# Mutating a minibinder against NifQ

The starting design is an 89-residue helical minibinder that sits against a mostly helical surface of the nitrogen fixation protein NifQ from Acidithiobacillus. All structures and binding effects here are computed predictions, and none has been measured in an experiment.

Target sequence: MKTAIYDILMSGRNPDEAFSDARFFALCISHRAMERKGNISMALGLETRQLRHLFSRYFPQIEESRSTAQCTKVYLHSAAGGTFLCQCQGKENKAPARDEETGDLVKLLLDHRAGVHQATEWVAAILAAGCLGNDHLWQDLGLTSREDLSDIIKHHFPGLYFKNTGNMKWKKFFYKQLCDQAEVRLCQAPSCAVCHDYAQCFGPEDANGWNLLAAQG

Starting binder: PSYLQRLMELMRRYIREFQQILREHREEKESSGGGITEQEEENFQDPADFLYFLYAALLLMIKRAAVREGANEEELEEIRRFEEIFANL

Modelled complex:
């Protein structure tokens, strides 16, 4: 089913928008939809309004179908009143309560943005939400590889991409950048206890020959 | 293949999986006694409603492509079968 969702989203993509952005969004959306947690926009770290704008921009044929279907249902309900009413506004969920960790991650990412494209803000929010997961960032986002993740970071946040000279796991790298910005001797990113996976950032990739000091090359 | 043919191939590939998942979701709602609420129109909130929406979106994209490209009788008949399946979800 994840593959089905991805293929349908991509078949309705806006050809005028970057394929790499559309692919990233389609993979992340399909992954969160398959988690069955009941709130896709919150899992992506986006408000419902932001997710609609994302669909309007990247998957416009699909968004048009949603708006048409909603208007049809509202019209049938209003038939007794004789007035056509379009309720194309869904219930607006509250903005996800952005805790200090997620807010700091979004700020870090946006401080290194390539430009002012609106998609960069959505990518930053999605990456920050993915950092709360327990696995490698690309796995928690539903990407097919680390290379998929590195490519989207290079495209939207080149300043951070080129700073990762040691090829660190991306979650570890982002938290290290936050600690370095705080100018402290010890890491003050949301404590190692809050990031239960900090030791797992040195997991199978590290156990399989990653050198934590490789950046000394 | 044309855009219409690519969309129809997607529907052929996934239609049975859509039917199975949406039928299971409908049965869960009926056994829980939750009833069908018409206020829950936000497709981005519930994964099963999102899948229903995607099926509807694909069918609508197929129908638009069929008009734009001038679908033949075999294609139109197959599209009618997709509509019948959707109506019985």
């Amino acid at each position: 089913m994840k593959t089905a969702i991805y293929d349908i989203l991509m078949s309705g993509r806006n050809p005028d928008e970057a394929f790499s952005d559309a692919r990233f969004f389609a993979l992340c959306i399909s992954h969160r939809a398959m988690e069955r947690k009941g709130n896709i926009s919150m899992a992506l770290g986006l408000e419902t309004r932001q997710l609609r704008h994302l669909f309007s921009r990247y998957f416009p044929q699909i968004e048009e179908s949603r708006s048409t279907a909603q208007c049809t249902k509202v019209y049938l309900h209003s038939a007794a009143g004789g007035t056509f009413l379009c309720q194309c506004q869904g219930k607006e969920n509250k903005a996800p309560a952005r805790d200090e960790e997620t807010g700091d991650l979004v700020k870090l990412l946006l401080d290194h943005r390539a430009g002012v494209h609106q998609a960069t803000e959505w990518v930053a929010a999605i990456l920050a939400a993915g950092c709360l997961g327990n696995d490698h960032l690309w796995q928690d986002l539903g990407l097919t590889s680390r290379e998929d993740l590195s490519d989207i970071i290079k495209h939207h946040f080149p300043g951070l991409y080129f700073k990762n000279t040691g090829n660190m796991k991306w979650k570890k790298f982002f938290y290290k950048q936050l600690c370095d910005q705080a100018e402290v001797r010890l890491c003050q990113a949301p404590s190692c206890a809050v990031c239960h996976d900090y030791a797992q950032c040195f997991g199978p990739e590290d156990a399989n020959g990653w050198n934590l000091l490789a950046a000394q090359g | 293949p044309s855009y219409l043919q690519r969309l129809m191939e997607l529907m052929r590939r996934y239609i049975r999986e859509f039917q199975q998942i949406l039928r299971e979701h409908r049965e869960e709602k009926e056994s829980s006694g939750g009833g069908i609420t018409e206020q829950e129109e936000e497709n981005f909130q519930d994964p099963a409603d999102f899948l229903y929406f995607l099926y509807a979106a694909l069918l609508l994209m197929i129908k638009r492509a069929a008009v734009r490209e001038g679908a033949n009788e075999e294609e139109l008949e197959e599209i009618r079968r997709f509509e019948e399946i959707f109506a019985n979800l």

The binder's first helix lies along NifQ's N-terminal helix, and its second places Phe44 against target Leu51, Arg52 and Phe55. The third lays Phe50, Leu51, Phe53, Leu54, Ala57, Leu58 and Met61 across a hydrophobic patch that includes target Ile5, Ile8, Ile29 and Ile62. At the edge, binder Arg64 pairs with target Glu64.

Each trial mutates the best design so far, and its mutations carry forward only if it ranks better.

## 1. Asn43 to Val, Phe53 to Glu

This pair is predicted to be strongly deleterious. Originally, both positions touch target Arg66, and Phe53 also covers target Ile62 and Ser65. The variant cannot be placed reliably, so its contacts are unknown. Burying a carboxylate against isoleucine could be costly, though the two effects cannot be separated.

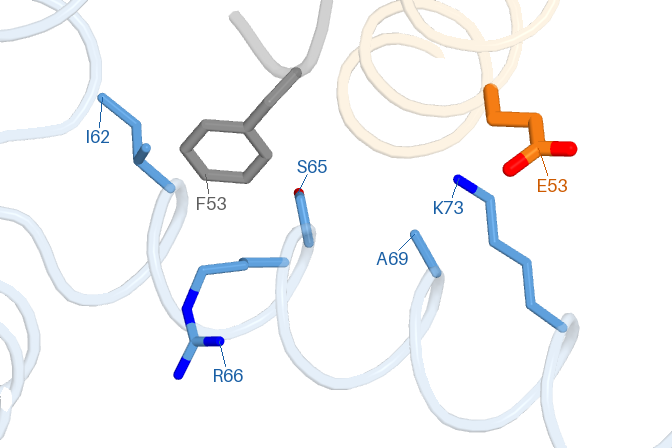
Phe53 to Glu overlaid on the earlier pose, with the old side chain gray, the new one orange, and target residues including Ile62, Ser65 and Arg66 blue. Here and below, any dashes link polar atoms that lie close in one sampled model; the description keeps to bonds found in a majority of the models.

## 2. Leu7 to Glu, Tyr14 to Phe

The predicted effect is neutral. Glu7 hydrogen bonds to target Ser11, which leucine only grazes. Lacking the hydroxyl, Phe14 gives up a hydrogen bond to target Asp7 and rests against target Ala4 and Ile8. Gains and losses may roughly cancel.

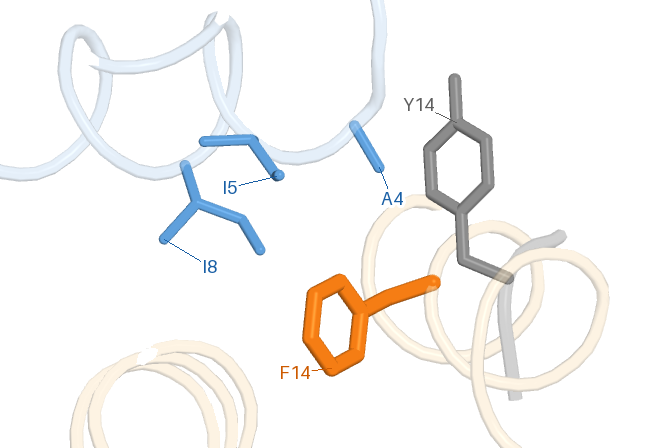
Tyr14 to Phe beside target Ala4, Ile5 and Ile8.

## 3. Leu60 to Arg

This mutation is predicted to boost binding and is kept. Leucine simply leans on target Ser65, whereas arginine hydrogen bonds to the backbone of target Gln61 and Ile62 and forms a salt bridge with target Glu64. A long, positive hydrogen bond donor suits this loop's carbonyls and acidic side chain. The binder also shifts, pairing its Arg13 with target Asp7, so the benefit may not all be local.

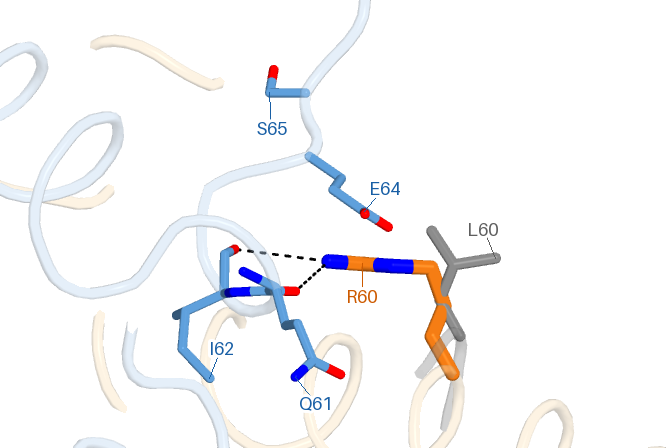
Leu60 to Arg with target Gln61, Ile62, Glu64 and Ser65.

## 4. Arg13 to Pro, Arg64 to Ile

The result is a predicted loss. Arg13 and Arg64 form salt bridges with target Asp7 and Glu64, respectively, and neither replacement keeps a lasting contact with NifQ. Proline also disrupts helical hydrogen bonding, so lost charge pairs, a strained first helix or both could be responsible.

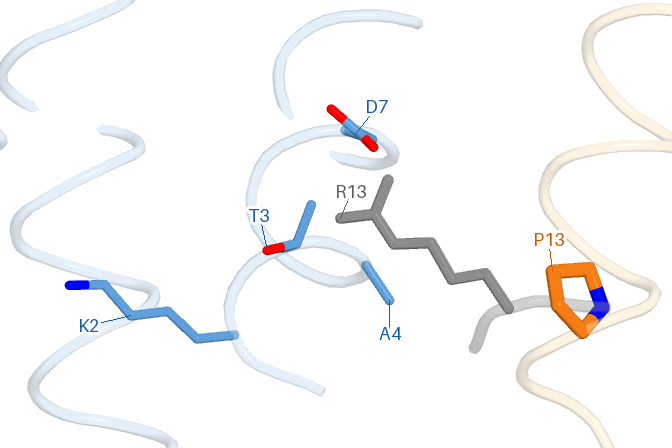
Arg13 to Pro near target Ala4 and Asp7.

## 5. Leu10 to Ile, Ile21 to Asp, Leu54 to Trp

This variant ranks worse. Ile10 retains target Asp7 but loses target Ile8, while Asp21 turns a contact with target Arg36 into a salt bridge. Trp54 reaches beyond target Ile5 to NifQ's Ile8, Leu9, Ile29 and Phe55. However, the binder shifts, and its Phe18 and Phe44 lose hydrophobic contacts. The bulky indole may gain its new neighbors at the expense of the wider fit.

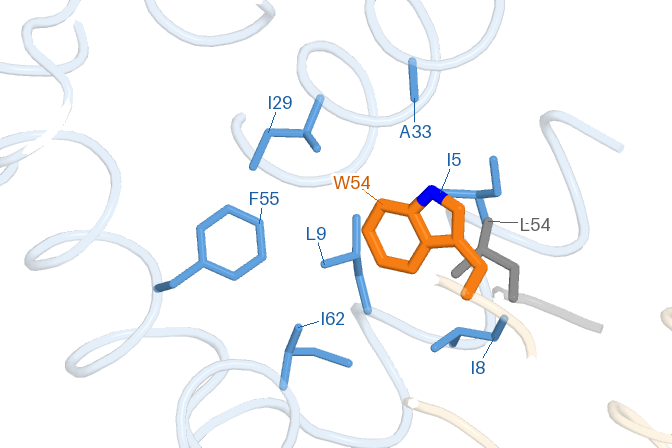
Leu54 to Trp among target Ile5, Ile8, Leu9, Ile29 and Phe55.

## 6. Phe50 to Trp, Arg60 to Thr, Met61 to Leu

Together these are predicted to diminish binding sharply. Phe50 nests among target Ile29, Ala33, Ile40 and Phe55, but the variant docks differently and Trp50 keeps only Ile40 from that group. Thr60 touches target Ser65 in place of arginine's polar network, and Leu61 keeps target Gln61 while losing target Ser11 and Gly12. Tryptophan may be too large for the pocket, although any of the three could contribute.

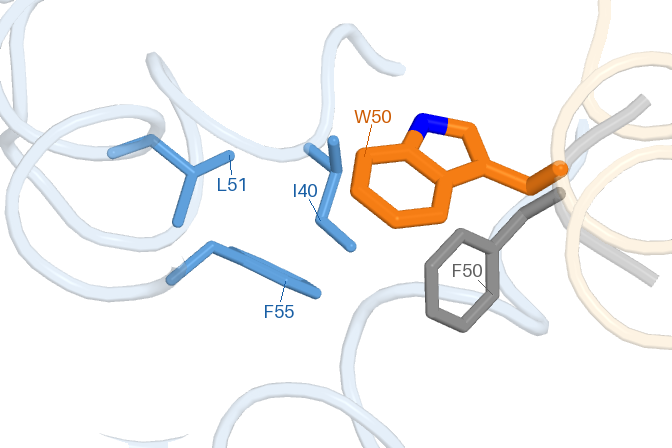
Phe50 to Trp with target Ile40, Leu51 and Phe55.

## 7. Glu41 to Met, Phe50 to Asn

The ranking is essentially unchanged. Position 41 only skims NifQ with either side chain. Asn50 trades the aromatic packing for a hydrogen bond to the backbone of target Ala33 and contact with target Phe84. The binder adopts a different pose, so this says little about whether asparagine could replace phenylalanine in the original arrangement.

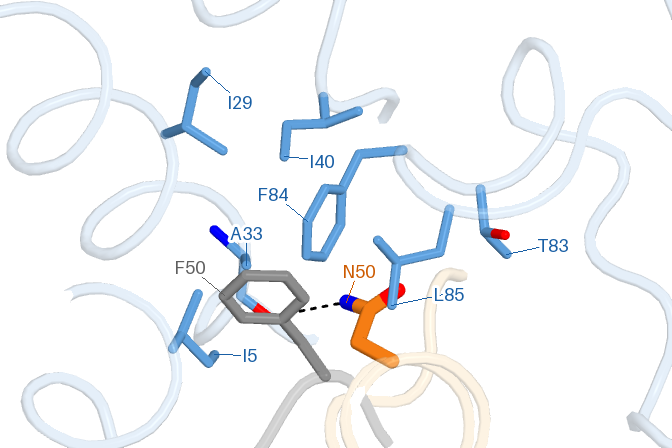
Phe50 to Asn near target Ile29, Ala33, Ile40 and Phe84.

## 8. Phe18 to Leu, Ala57 to Gly, Leu58 to Asn

A large predicted loss follows. Leu18 loses phenylalanine's contacts with target Ile5 and Met34, and Gly57 hardly reaches target Ile62, where alanine rests. Asn58 still meets target Ile8, but now offers it a polar amide. All three plausibly thin the hydrophobic interface, and glycine may also loosen the helix.

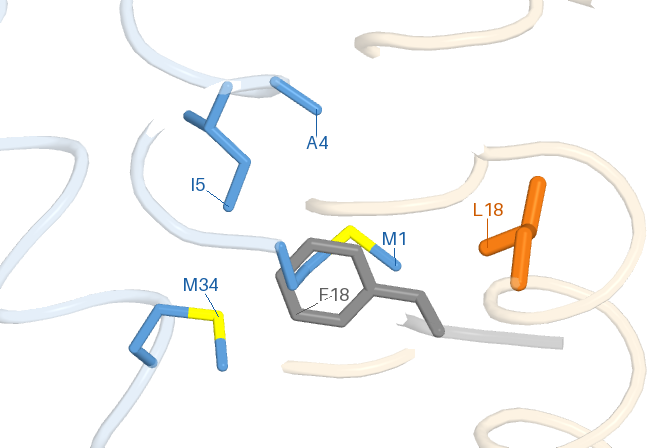
Phe18 to Leu with target Met1, Ile5 and Met34.

## 9. Leu10 to Phe, Phe53 to His, Met61 to Tyr

This combination ranks far worse. Beforehand, Leu10 lies against target Asp7 and Ile8, Phe53 against target Ile62, and Met61 against target Ser11, Gly12 and Gln61. No dependable arrangement emerges for the variant. Crowding by the rings at 10 and 61, or added polarity at 53, is therefore only a guess.

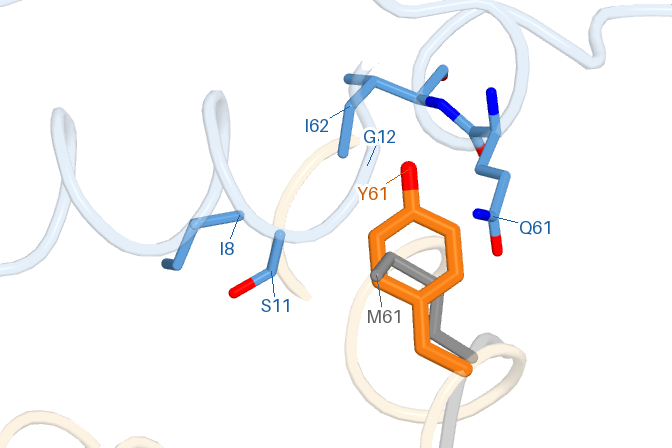
Met61 to Tyr overlaid on the earlier pose, near target Ser11, Gly12 and Gln61.

## 10. Glu17 to Asp, Arg60 to Tyr

The pair is predicted to be deleterious. Position 17 stays at the fringe of the interface. Tyr60 hydrogen bonds to target Glu64 and touches target Ser65, but loses arginine's salt bridge and backbone bonds. The binder shifts and its Arg13 leaves target Asp7. A rigid ring may fit this loop less comfortably than flexible arginine.

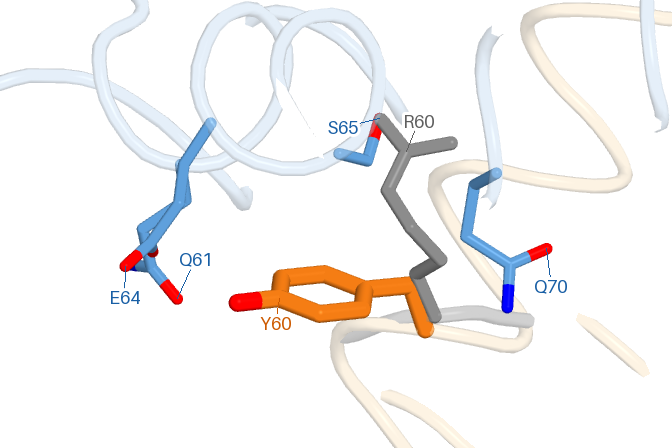
Arg60 to Tyr beside target Gln61, Glu64 and Ser65.

## 11. Ile21 to Met, Ala57 to Leu

Predicted binding falls steeply. The binder takes a different pose, in which position 21 moves from target Arg36 to Met1 and position 57 from target Ile62 to Leu85. One reading is that leucine cannot fit where alanine's methyl group sits, although the mutation at 21 may matter too.

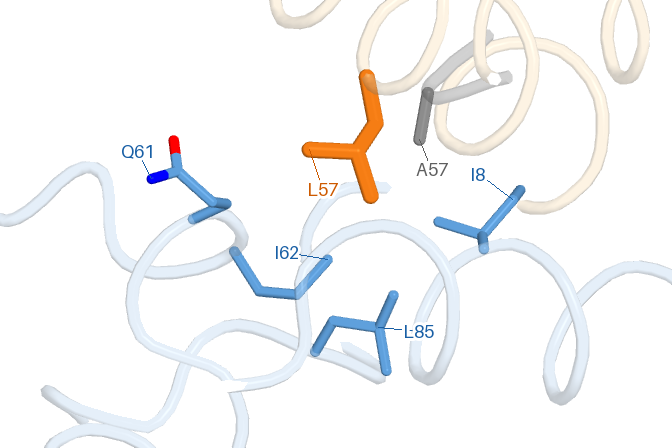
Ala57 to Leu with target Ile8, Ile62 and Leu85.

## 12. Glu40 to Phe, Glu41 to Arg

These mutations are predicted to be neutral. Position 40 exchanges a hydrogen bond to target Ser65 for hydrophobic contact with target Val74 and Phe84, while position 41 remains marginal. The accompanying shift separates binder Leu10 from target Ile8 and breaks binder Arg13's salt bridge, possibly offsetting the new packing.

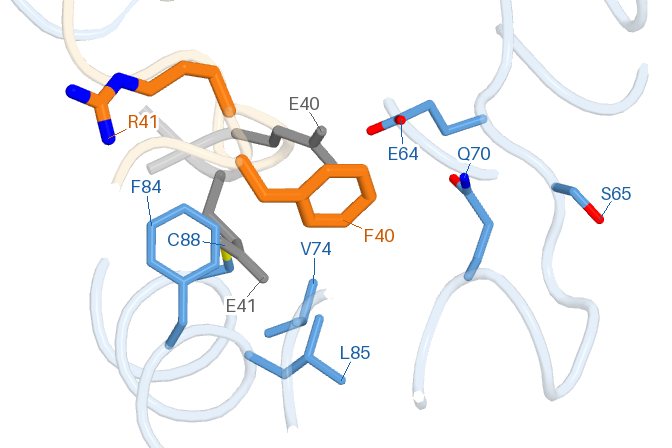
Glu40 to Phe and Glu41 to Arg near target Ser65, Val74 and Phe84.

## 13. Glu17 to Arg

Reversing this charge leaves the ranking about level. Glutamate just brushes target Ala4, whereas arginine lies against target Met1. Neither forms a salt bridge, which may explain why the sign of the charge matters little.

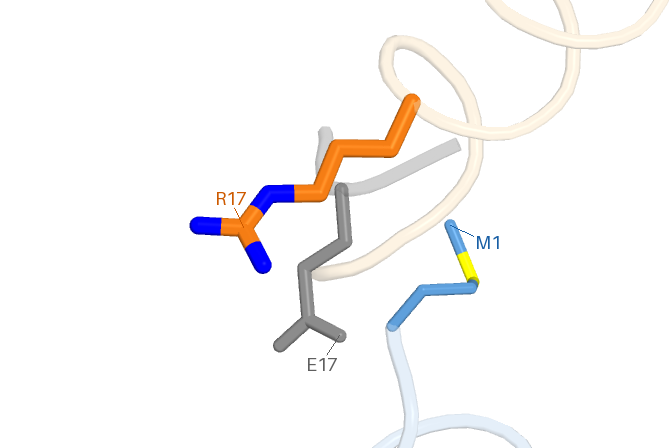
Glu17 to Arg beside target Met1.

## 14. Arg60 to Ser

Little change in binding is predicted. Serine replaces arginine's network with a hydrogen bond to target Ser65. The binder shifts, and its Tyr3, Tyr14 and Glu17 gain hydrogen bonds to target Ser11, Asp7 and Met1, which may compensate. Arginine thus appears replaceable: a small polar residue also serves at this loop.

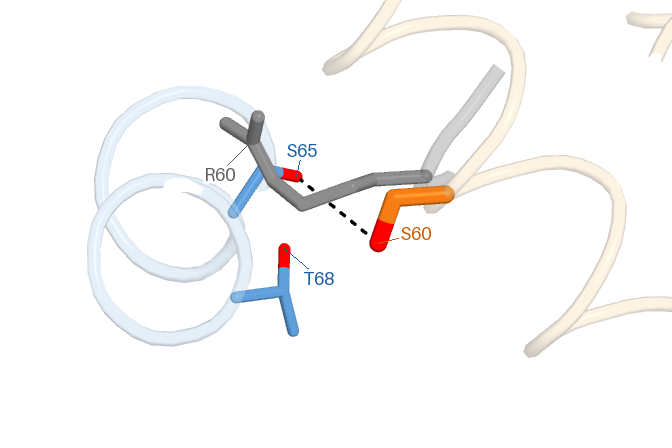
Arg60 to Ser with target Ser65 and Thr68.

## 15. Glu40 to Gln

The mutation is predicted to be neutral. The hydrogen bond to target Ser65 gives way to one between Gln40's backbone and target Lys73. Together with trial 12, this suggests that position 40 does not need its negative charge.

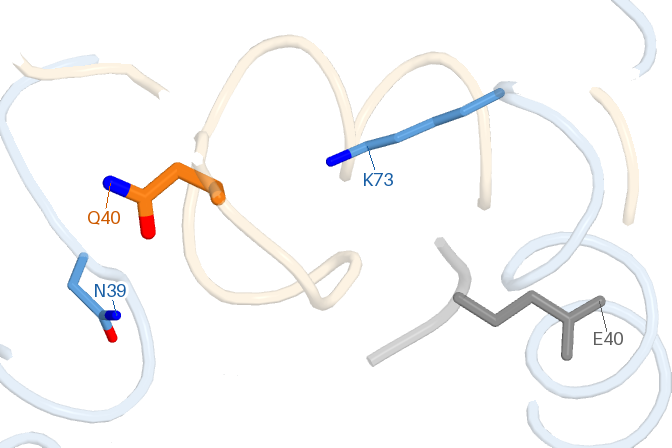
Glu40 to Gln near target Asn39 and Lys73.

## 16. Glu9 to Ala, Tyr14 to Phe

This is a predicted gain, and both mutations join Arg60. Position 9 has no persistent contact with NifQ either way, though alanine generally favors helices. Phe14 keeps target Ile8 and adds target Ala4. As the pose shifts, binder Phe50 gains target Ile5 and Phe84, while binder Phe44 leaves target Leu51, Arg52 and Phe55.

Phe14 also appears in the neutral trial 2, but there it costs a hydrogen bond to target Asp7 that is already absent here. That difference, or the accompanying mutations, could explain the contrast.

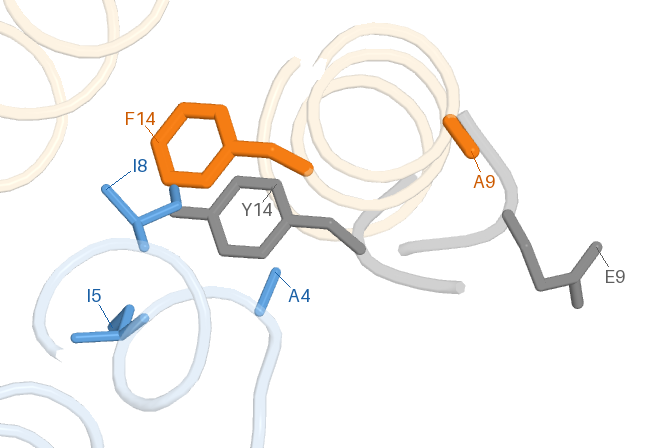
Tyr14 to Phe and Glu9 to Ala with target Ala4, Ile5 and Ile8.

## 17. Leu10 to Ala, Ala57 to Val

The variant ranks much worse. In the best design so far, Leu10 covers target Ala4, Asp7 and Ile8, and Ala57 meets target Ile62. The mutant's placement is too uncertain to assign contacts. Shortening position 10 could leave a gap, while branched valine could crowd position 57.

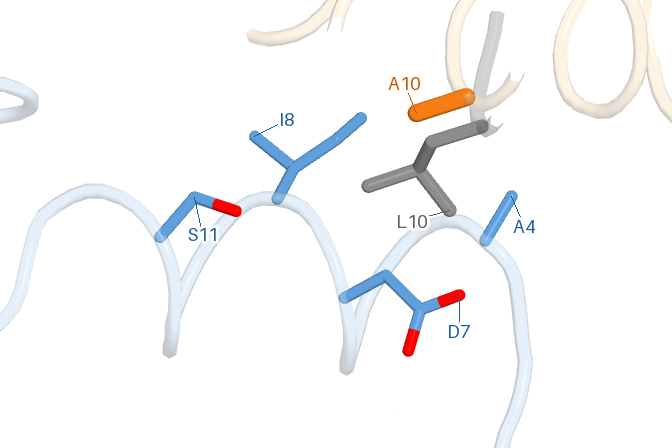
Leu10 to Ala near target Ala4, Asp7 and Ile8.

## 18. Tyr3 to Arg, Gln45 to Thr, Tyr52 to Arg

The set is predicted to be beneficial and is kept. Arg3 hydrogen bonds to target Gln61 and the backbone of target Ser11, both only grazed by tyrosine in the preceding design. Thr45 gives up glutamine's hydrogen bond to target Thr48 but bonds backbone to backbone with target Ile40, perhaps because a shorter side chain lets the chains approach. Binder position 52 goes from a glancing contact to no steady one. Binder Phe44 also returns to target Leu51, Arg52 and Phe55. No single mutation can take the credit.

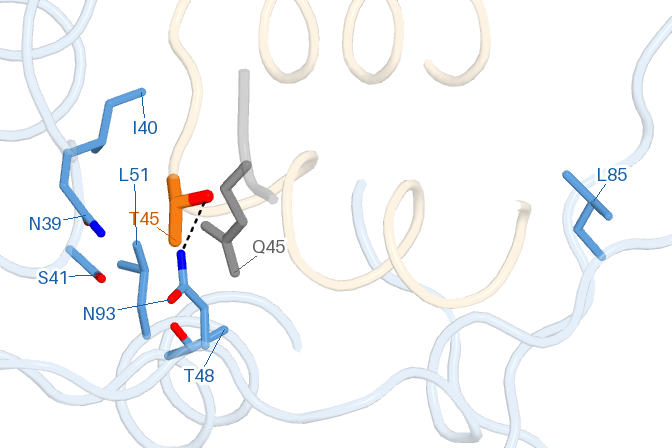
Gln45 to Thr with target Asn39, Ile40 and Thr48.

## The final design and what NifQ wants

The best design overall comes from trial 18 and carries Tyr3 to Arg, Glu9 to Ala, Tyr14 to Phe, Gln45 to Thr, Tyr52 to Arg and Leu60 to Arg. It ranks far better than the start, and its interface is predicted with confidence.

Final binder: PSRLQRLMALMRRFIREFQQILREHREEKESSGGGITEQEEENFTDPADFLRFLYAALLRMIKRAAVREGANEEELEEIRRFEEIFANL

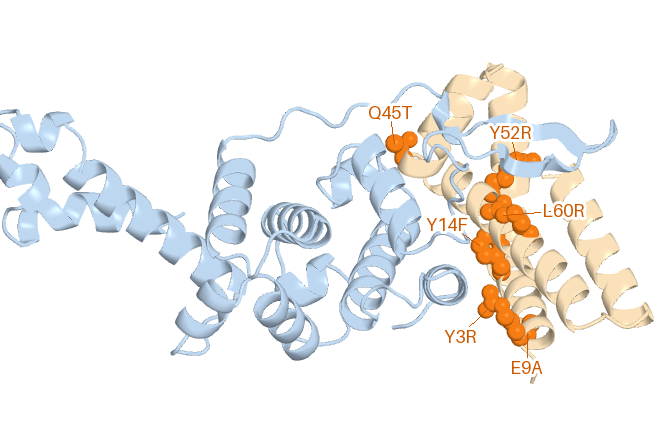
The final complex, with NifQ pale blue, the binder pale orange and side chains that differ from the start as orange spheres.

The predictions favor a closely fitted hydrophobic center. Binder Leu10, Phe14, Phe18, Leu51, Leu54 and Leu58 cover target Ile5 and Ile8, while binder Phe53, Ala57 and Met61 surround target Ile62. Binder Phe44 and Phe50 supply aromatic packing around target Phe55, although a variant with Asn50 ranks similarly in another pose.

Around that center, they favor polar partners: binder Arg13 for target Asp7, binder Arg60 and Arg64 for target Glu64, binder Arg3 for target Ser11 and Gln61, and the backbone of binder Thr45 for target Ile40. Serine is a comparable option at binder position 60, and positions 17, 40 and 41 appear fairly tolerant.

The predictions disfavor variants that enlarge binder Leu54 or Phe50 to tryptophan, replace the small Ala57, make positions 53 or 58 polar, or put proline in the first helix. Those mutations all come bundled with others, so each warning is an inference. Overall, the favored binder keeps nonpolar side chains of matching size in the center and offers hydrogen bonds and complementary charges at the rim.